Interviewer: A helical phenylalanine, with an isoleucine next door, marks this site on an Xre family transcriptional regulator from Monoglobus pectinilyticus.

The target sequence is: MINKNNQQIIKTVLSEILLSKRKEYKLTQEAMAHKCHITCRSYVNLENAVSIPSTPTFINILIICDIDPGEFIKKLKNAGDYT

The starting design, an 87-residue minibinder, is: EDEWFKELKRNLKIAIKALEKLIEKAEEEEGEEEEESAKLDKKQAKKMLRRVKDFFDYLEEDEGEEVDEDEKELEKYWEKKLKEIMS

Predicted starting complex, target first:
């Protein structure tokens, strides 16, 4: 169950960051998906913590959305502490 | 079983190499006449390189790993993707 828990934490943290970035940009989910070069369905799944992106897709999103690596890591560590 | 983080480290390492190659090619072409029309935006490429290296450095605190033969496919992917982002 360790791998399953890690994946859920990643899904949750990424979804929180994506939602925050989308609100910051004042974009719809469709526009955000276009910005990230993925389908709207794929983006909605990511934002709702339904799926985990492939690592190439994840890195691409970090670059395009200008996500701070330190912030992402900090949130991952904090989520692990709550459990 | 923490394969997602292992794959992330692999992709970051390869993306760093691909960015360094793209920047090196752009610097070599600077001595030629086509430096602006067909060239990669060096500022954006260097910004991306810094971001990717910072992320890789955070992940490397867990210590290194070995990267295997799949690097060729990832290198092609990142070389193409980074050009798309910067064009």
């Amino acid at each position: 169950m360790i791998n399953k828990n890690n994946q859920q934490i990643i899904k949750t943290v990424l979804s929180e960051i994506l939602l925050s970035k989308r609100k910051e940009y004042k974009l719809t989910q469709e526009a955000m998906a276009h910005k990230c070069h993925i389908t709207c369905r794929s983006y909605v799944n990511l934002e709702n913590a339904v799926s985990i992106p492939s690592t190439p897709t994840f890195i691409n999103i970090l670059i395009i959305c200008d996500i701070d690596p330190g912030e992402f890591i900090k949130k991952l560590k904090n989520a692990g502490d709550y459990t | 079983e923490d394969e997602w983080f292992k794959e992330l480290k692999r992709n970051l390492k390869i993306a760093i190499k691909a960015l360094e190659k793209l920047i090196e090619k752009a610097e070599e072409e600077e001595g030629e006449e086509e430096e602006e029309s067909a060239k990669l935006d060096k500022k954006q490429a260097k910004k991306m390189l810094r971001r990717v290296k910072d992320f890789f450095d955070y992940l490397e605190e867990d210590e290194g790993e070995e990267v295997d033969e799949d690097e060729k496919e990832l290198e092609k992917y990142w070389e193409k993707k980074l050009k798309e982002i910067m064009s």

How does the binder sit?

Designer: Every structure and outcome here is computed, not measured. That phenylalanine is the target's Phe58, part of a largely hydrophobic surface met by three binder helices. From the first, Trp4 and Leu8 lie against it, as does Phe55 from the second. Trp78, on the third, covers the target's Pro56, Ile59 and Asn60. Each design changes the binder and is compared with the parent, the best design so far.

Interviewer: The binder's Tyr58 rests on the target's Ile73, and its Ile85 on Asn60 and Ile63. Before I put Y58H with I85Y on the order sheet, do they hurt binding?

Designer: The prediction is essentially neutral, so the parent stays. The placement of this design is uncertain, though, and I can't say what either new ring touches.

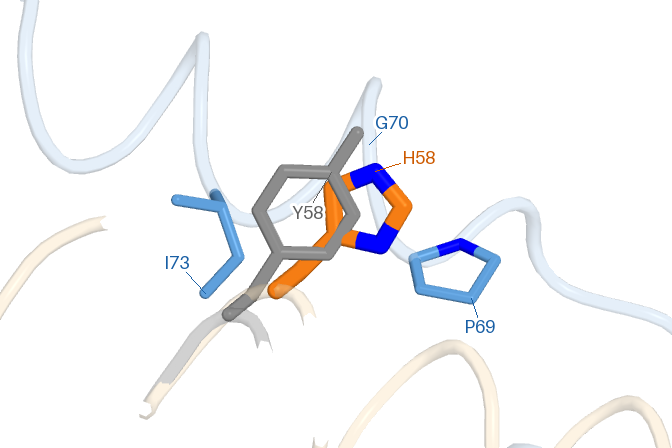
Y58H beside the target's Pro69, Gly70 and Ile73, with the old side chain gray, the new one orange and target residues blue. Only one of the repeated predictions is pictured each time, with dashes for its possible hydrogen bonds; the text follows the consensus of the predictions, so the two can differ.

Interviewer: What is your verdict on R51T, D54K and K81R together? Arg51 forms a salt bridge with the target's Asp66, Asp54 has no stable contact, and Lys81 lies against the target's Asn60.

Designer: A predicted help, and this becomes the parent. Thr51 and Lys54 both meet the target's Pro69, while Arg81 reaches His37 as well as Asn60. The added packing may outweigh the bridge lost at position 51, but I can't credit any one change.

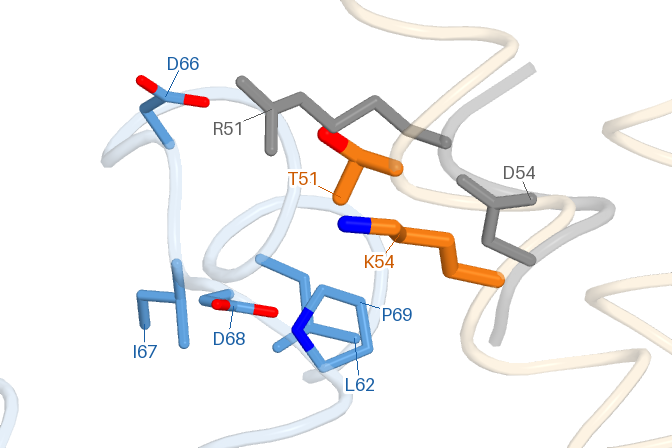
R51T and D54K near the target's Leu62, Asp66, Asp68 and Pro69.

Interviewer: Do D2E, L12A and Y58L sacrifice binding strength? Asp2 grazes the target's Met1 and Ile2, Leu12 sits on its Ile59, and Tyr58 on its Ile73.

Designer: Yes, predicted strength falls, and we drop them. There is no reliable pose to inspect. Alanine is probably too short to cover Ile59 as leucine does, though the other changes could contribute.

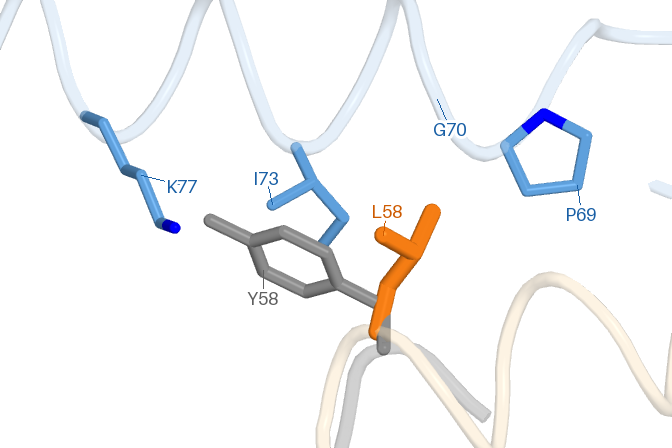
Y58L with the target's Pro69, Gly70, Ile73 and Lys77.

Interviewer: Y58F alters the ring on the target's Ile73, and R81Y replaces the arginine against its His37 and Asn60. Is this a poorer binder than the parent?

Designer: Yes, a poorer one in the prediction, with an unresolved placement. Phenylalanine only removes a hydroxyl, so I suspect the stiff tyrosine at 81 fits badly against that polar pair. That remains a guess.

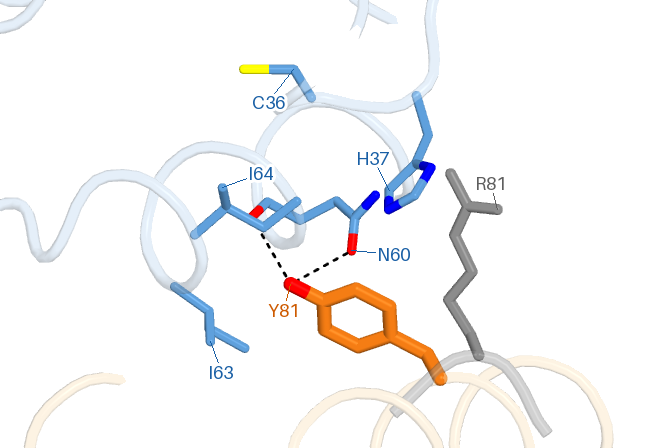
R81Y near the target's His37, Asn60, Ile63 and Ile64.

Interviewer: Leu8 nestles against the target's Thr55, Phe58 and Ile59, and the binder's Tyr58 is still on Ile73. Estimate whether L8R with Y58M improves, impairs or maintains binding.

Designer: It likely impairs it, by a large margin. No trustworthy arrangement emerges. Arginine would push a charge into the hydrophobic middle of the site, where shedding its water is costly. That is my leading explanation, although Y58M comes with it.

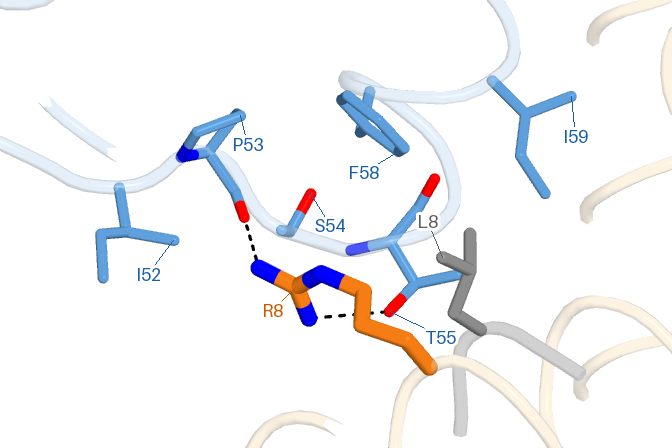
L8R among the target's Ile52, Thr55, Phe58 and Ile59.

Interviewer: In the parent, Lys47 pairs with the target's Asp66, and Phe55 touches its Phe58, Leu62, Pro69, Phe72 and Ile73. Would ordering K47P with F55V cost me binding?

Designer: Yes, binding is predicted to suffer, and the pose is uncertain. Proline removes the charge and tends to disrupt a helix, while valine may be too short to reach that hydrophobic patch. Either could be responsible.

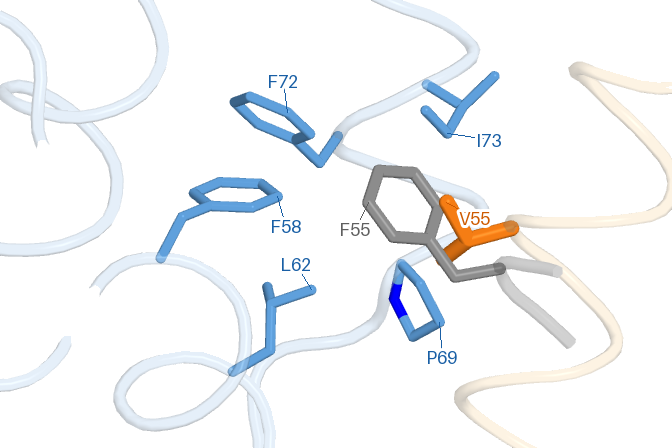
F55V facing the target's Phe58, Leu62, Pro69, Phe72 and Ile73.

Interviewer: Y58E alone replaces the tyrosine on the target's Ile73. A help, a hindrance or neither?

Designer: Neither, by the prediction, so we keep the parent. Glu58 still touches Ile73, presumably through the carbons of its side chain. This position seems not to need a ring, which points some suspicion toward the partner changes in the earlier losses.

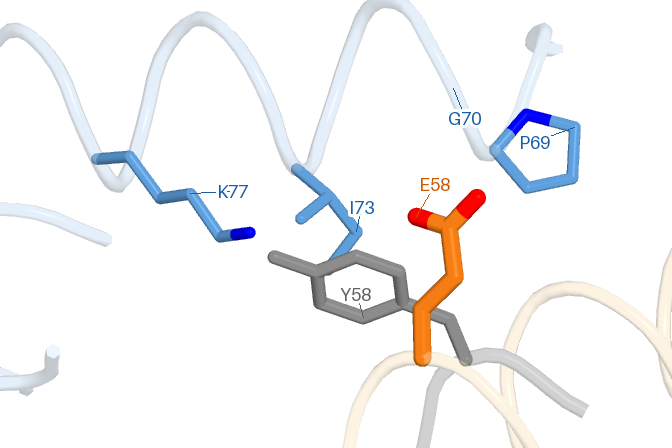
Y58E beside the target's Pro69, Gly70, Ile73 and Lys77.

Interviewer: Glu7 leans on the target's Thr55, and Arg81 on its His37 and Asn60. Does shortening both, with E7D and R81S, give up strength?

Designer: No, modelled strength improves, and both enter the parent. Asp7 keeps its contact with Thr55 and adds a hydrogen bond to it. Ser81 leaves His37 but hydrogen-bonds to Asn60. Short polar side chains may suit these close partners because they have little flexibility to lose, though their separate contributions are unknown.

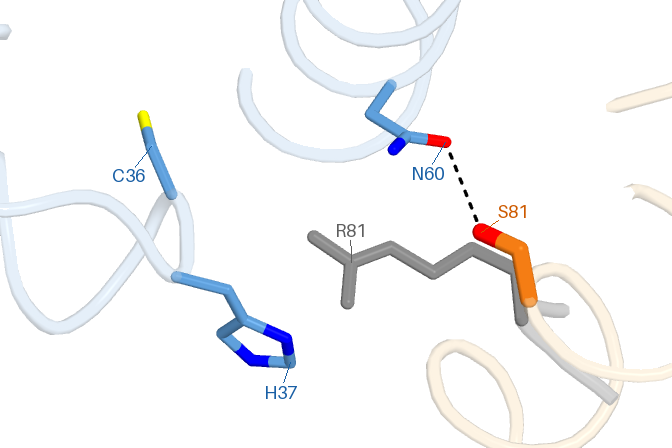
R81S near the target's Cys36, His37 and Asn60.

Interviewer: Now L8I, Y58H and I85L. Leu8 meets the target's Thr55, Phe58 and Ile59. The binder's Tyr58 now spans Pro69, Gly70 and Ile73, and its Ile85 covers Ile63 and Ile64. Does this design bind less well?

Designer: Yes, it is expected to be weaker. Ile8 loses Ile59, His58 retains only Ile73, and Leu85 keeps the same partners. The binder's Phe5 gains the target's Ile2, but Trp4 loses Thr55, and Asn11 loses both Pro56 and its hydrogen bond to Thr55. Isoleucine branches closer to the backbone than leucine, which may unsettle the first helix, but L8I isn't isolated here.

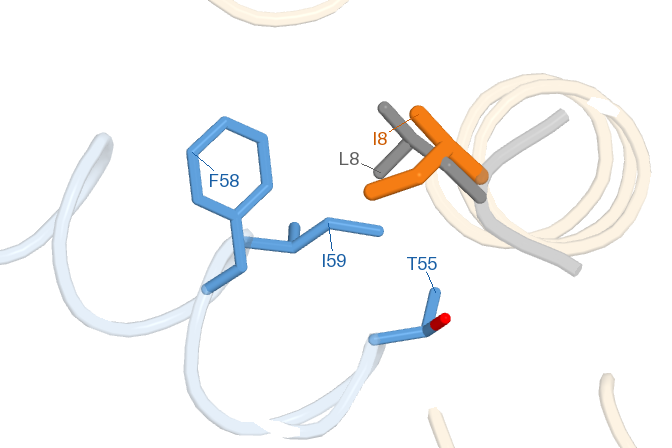
L8I against the target's Thr55, Phe58 and Ile59.

Interviewer: What do you estimate for Y58D with L82F? The tyrosine lies across the target's Pro69, Gly70 and Ile73, while Leu82 only brushes its Ile63.

Designer: They likely maintain binding, and the parent stands. Asp58 touches just Ile73, while Phe82 settles onto Ile63. A gain may offset a loss, or both may matter little.

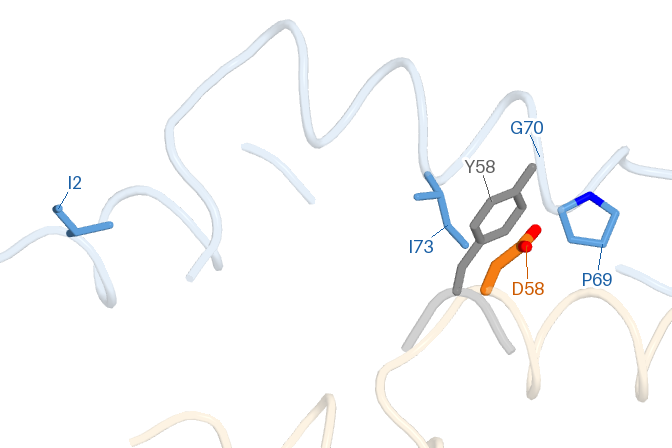
Y58D with the target's Ile2, Pro69, Gly70 and Ile73.

Interviewer: Glu84 has no lasting contact with the target. Before I order E84R, does it harm binding?

Designer: No, it comes out essentially neutral in the model, and isn't kept. Arg84 reaches the target's His37, but a flexible side chain touching the edge of the site probably adds little.

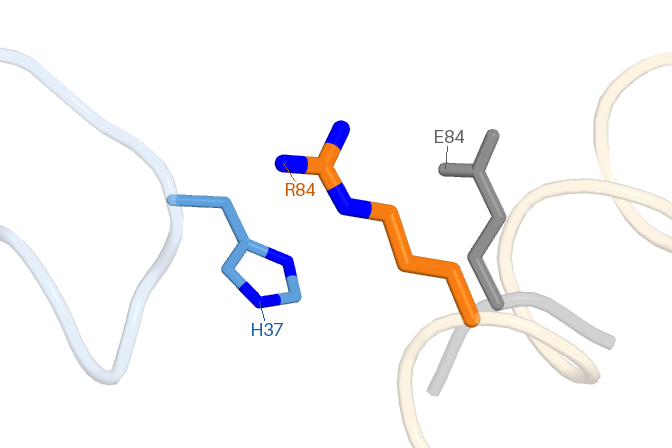
E84R beside the target's His37.

Interviewer: Could you give me a verdict on F55L alone? The ring currently contacts the target's Leu62, Pro69, Phe72 and Ile73.

Designer: A help, as computed, and it joins the parent. Leu55 keeps Pro69 and Ile73 while letting go of Leu62 and Phe72, and the binder's Thr51 picks up Leu62. Perhaps the smaller side chain lets the helix seat more comfortably. Leucine reaches farther than valine, which may matter, although the valine design also carried a proline.

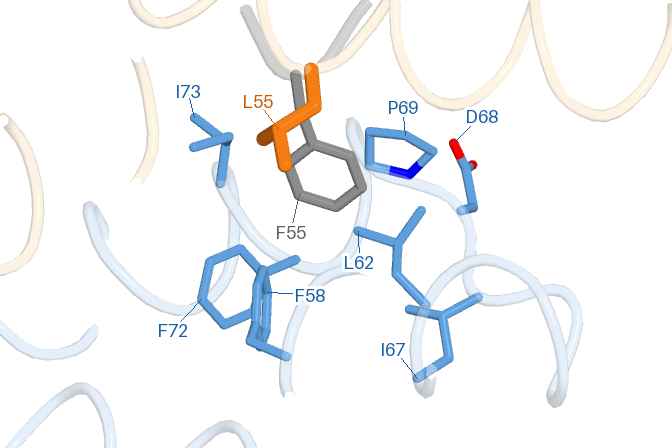
F55L among the target's Phe58, Leu62, Pro69, Phe72 and Ile73.

Interviewer: Glu1 skims the target's Asn3, and Lys54 now bridges to its Asp68 while resting on Pro69. Do E1K and K54R sacrifice strength?

Designer: No, predicted strength is preserved, without a gain to carry forward. Lys1 finds no steady partner. Arg54 makes the same bridge and the same Pro69 contact, so one long cation apparently substitutes for the other.

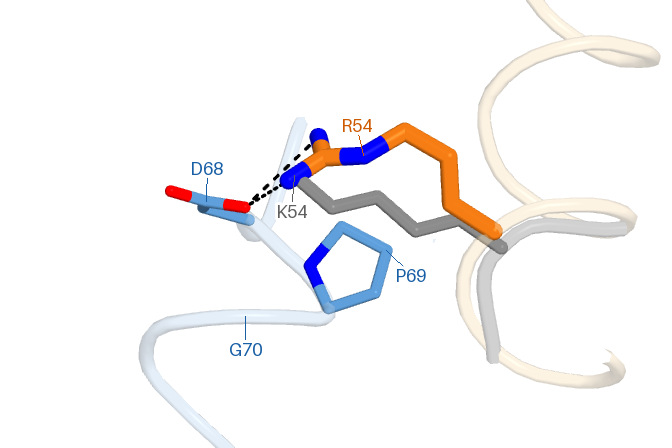
K54R near the target's Asp68, Pro69 and Gly70.

Interviewer: K54T replaces that same lysine, and Y77F alters a tyrosine that sits on the target's Pro56 and hydrogen-bonds to its Asn60. Is the result a poorer binder?

Designer: No, an equivalent one in the prediction, so the parent is unchanged. Thr54 keeps Pro69 and Phe77 keeps Pro56, while the salt bridge and hydrogen bond disappear. The packing may matter more than those polar links.

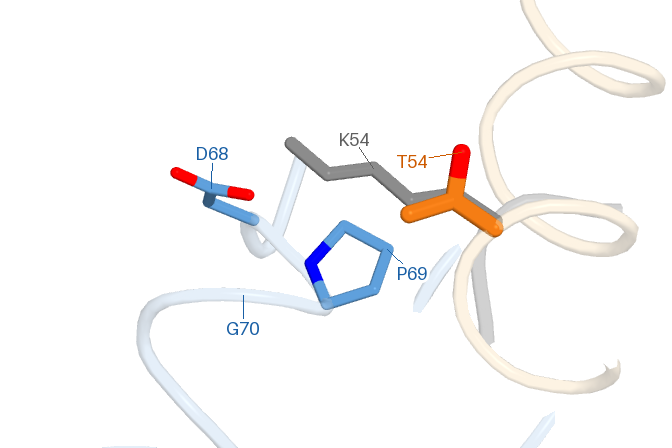
K54T near the target's Asp68, Pro69 and Gly70.

Interviewer: Estimate the effect of E1S with L74R. Glu1 makes only that glancing contact with the target's Asn3, and Leu74 has no regular partner there.

Designer: They likely improve binding, and we keep both. Neither new residue holds a steady target contact. The target's Leu62 passes from the binder's Thr51 to its Leu55, but the contacts don't really explain the gain.

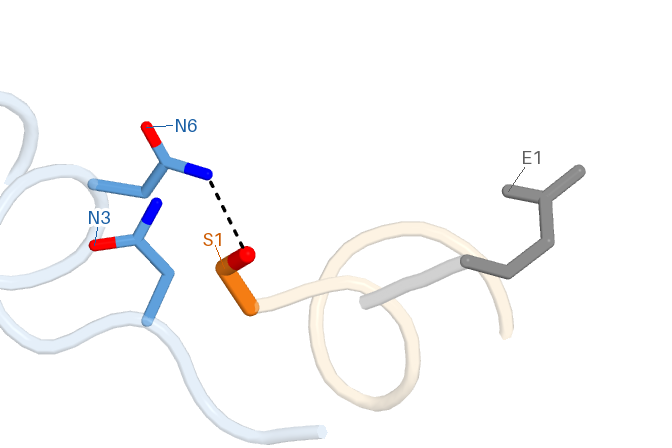
E1S near the target's Asn3 and Asn6, with the old binder laid onto the new pose.

Interviewer: Asp2 now has no consistent contact, and Lys54 still has the target's Asp68 and Pro69. If I order D2N with K54D, will binding suffer?

Designer: No, the pair is predicted to help, and gives the new parent. Asn2 lightly touches the target's Ile2, Asn3 and Asn6. Asp54, the starting residue restored, loses the bridge but keeps Pro69, and Thr51 regains Leu62. I can't divide the credit, but the bridge again looks dispensable.

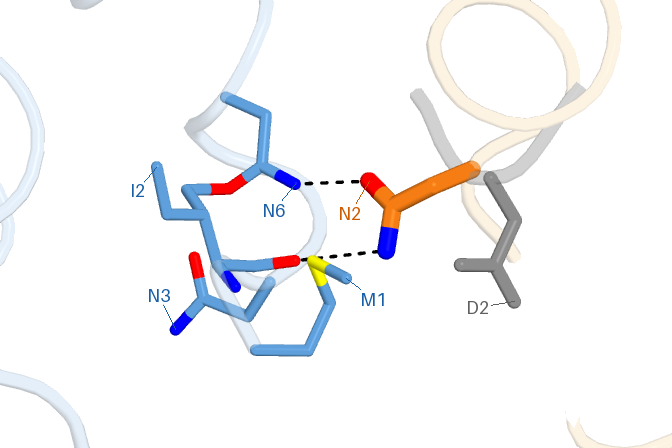
D2N beside the target's Met1, Ile2, Asn3 and Asn6.

Interviewer: Asp57 makes no sustained contact, and Ser81 hydrogen-bonds to the target's Asn60. How do you judge D57K with S81R?

Designer: A predicted hindrance, so both are dropped. Lys57 finds no stable partner. Arg81 packs against and hydrogen-bonds to both His37 and Asn60, yet the binder's Leu55 loses the target's Leu62. Arginine at 81 was part of an earlier gain, so its effect may depend on its surroundings, or D57K may be responsible.

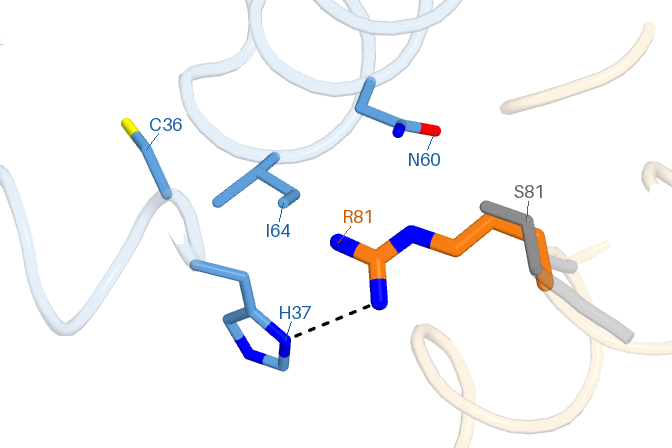
S81R near the target's Cys36, His37, Asn60 and Ile64.

Interviewer: Which design comes out best overall?

Designer: The one produced by D2N and K54D, with a confident modelled interface and far better predicted binding than the start. Altogether it carries E1S, D2N, E7D, R51T, F55L, L74R and K81S.

Its sequence is: SNEWFKDLKRNLKIAIKALEKLIEKAEEEEGEEEEESAKLDKKQAKKMLRTVKDLFDYLEEDEGEEVDEDEKEREKYWEKSLKEIMS

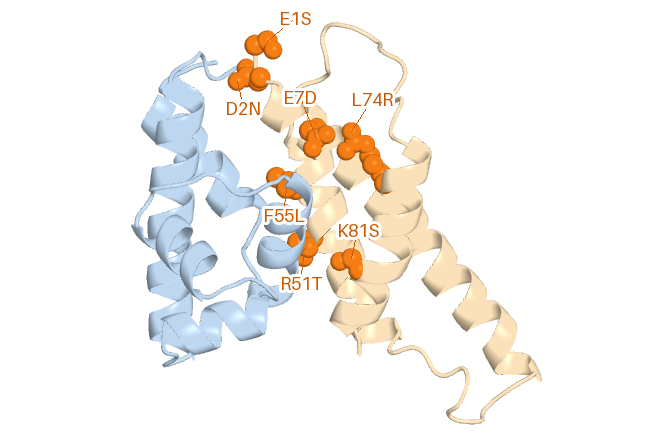
The whole final complex, with the target pale blue, the binder pale orange and side chains that differ from the start as orange spheres.

Interviewer: So what does this target want from a binder?

Designer: The predictions favor hydrophobic cover of the target's Phe58 and Ile59, supplied by the binder's Trp4, Leu8, Leu12 and Trp78. Phe5 covers the target's Ile10 and Leu76, while Met48, Val52 and Ile85 meet its Ile63. Several of these are never varied, so their case rests on contacts alone.

Against the target's Leu62, Pro69 and Ile73, the predictions prefer leucine to phenylalanine at binder position 55, with a compact Thr51 alongside. They also favor short hydrogen-bonding side chains, Asp7 and Ser81, facing the target's Thr55 and Asn60. Binder positions 54 and 58 accept varied residues, and although Lys47 keeps its bridge to the target's Asp66, a bridge to Asp68 seems optional.

On the evidence of combined changes, avoid charge or early branching at binder position 8, very short side chains at 12 and 55, proline at 47 and tyrosine at 81. The predictions appear to reward a well-seated hydrophobic core more than extra contacts at the rim.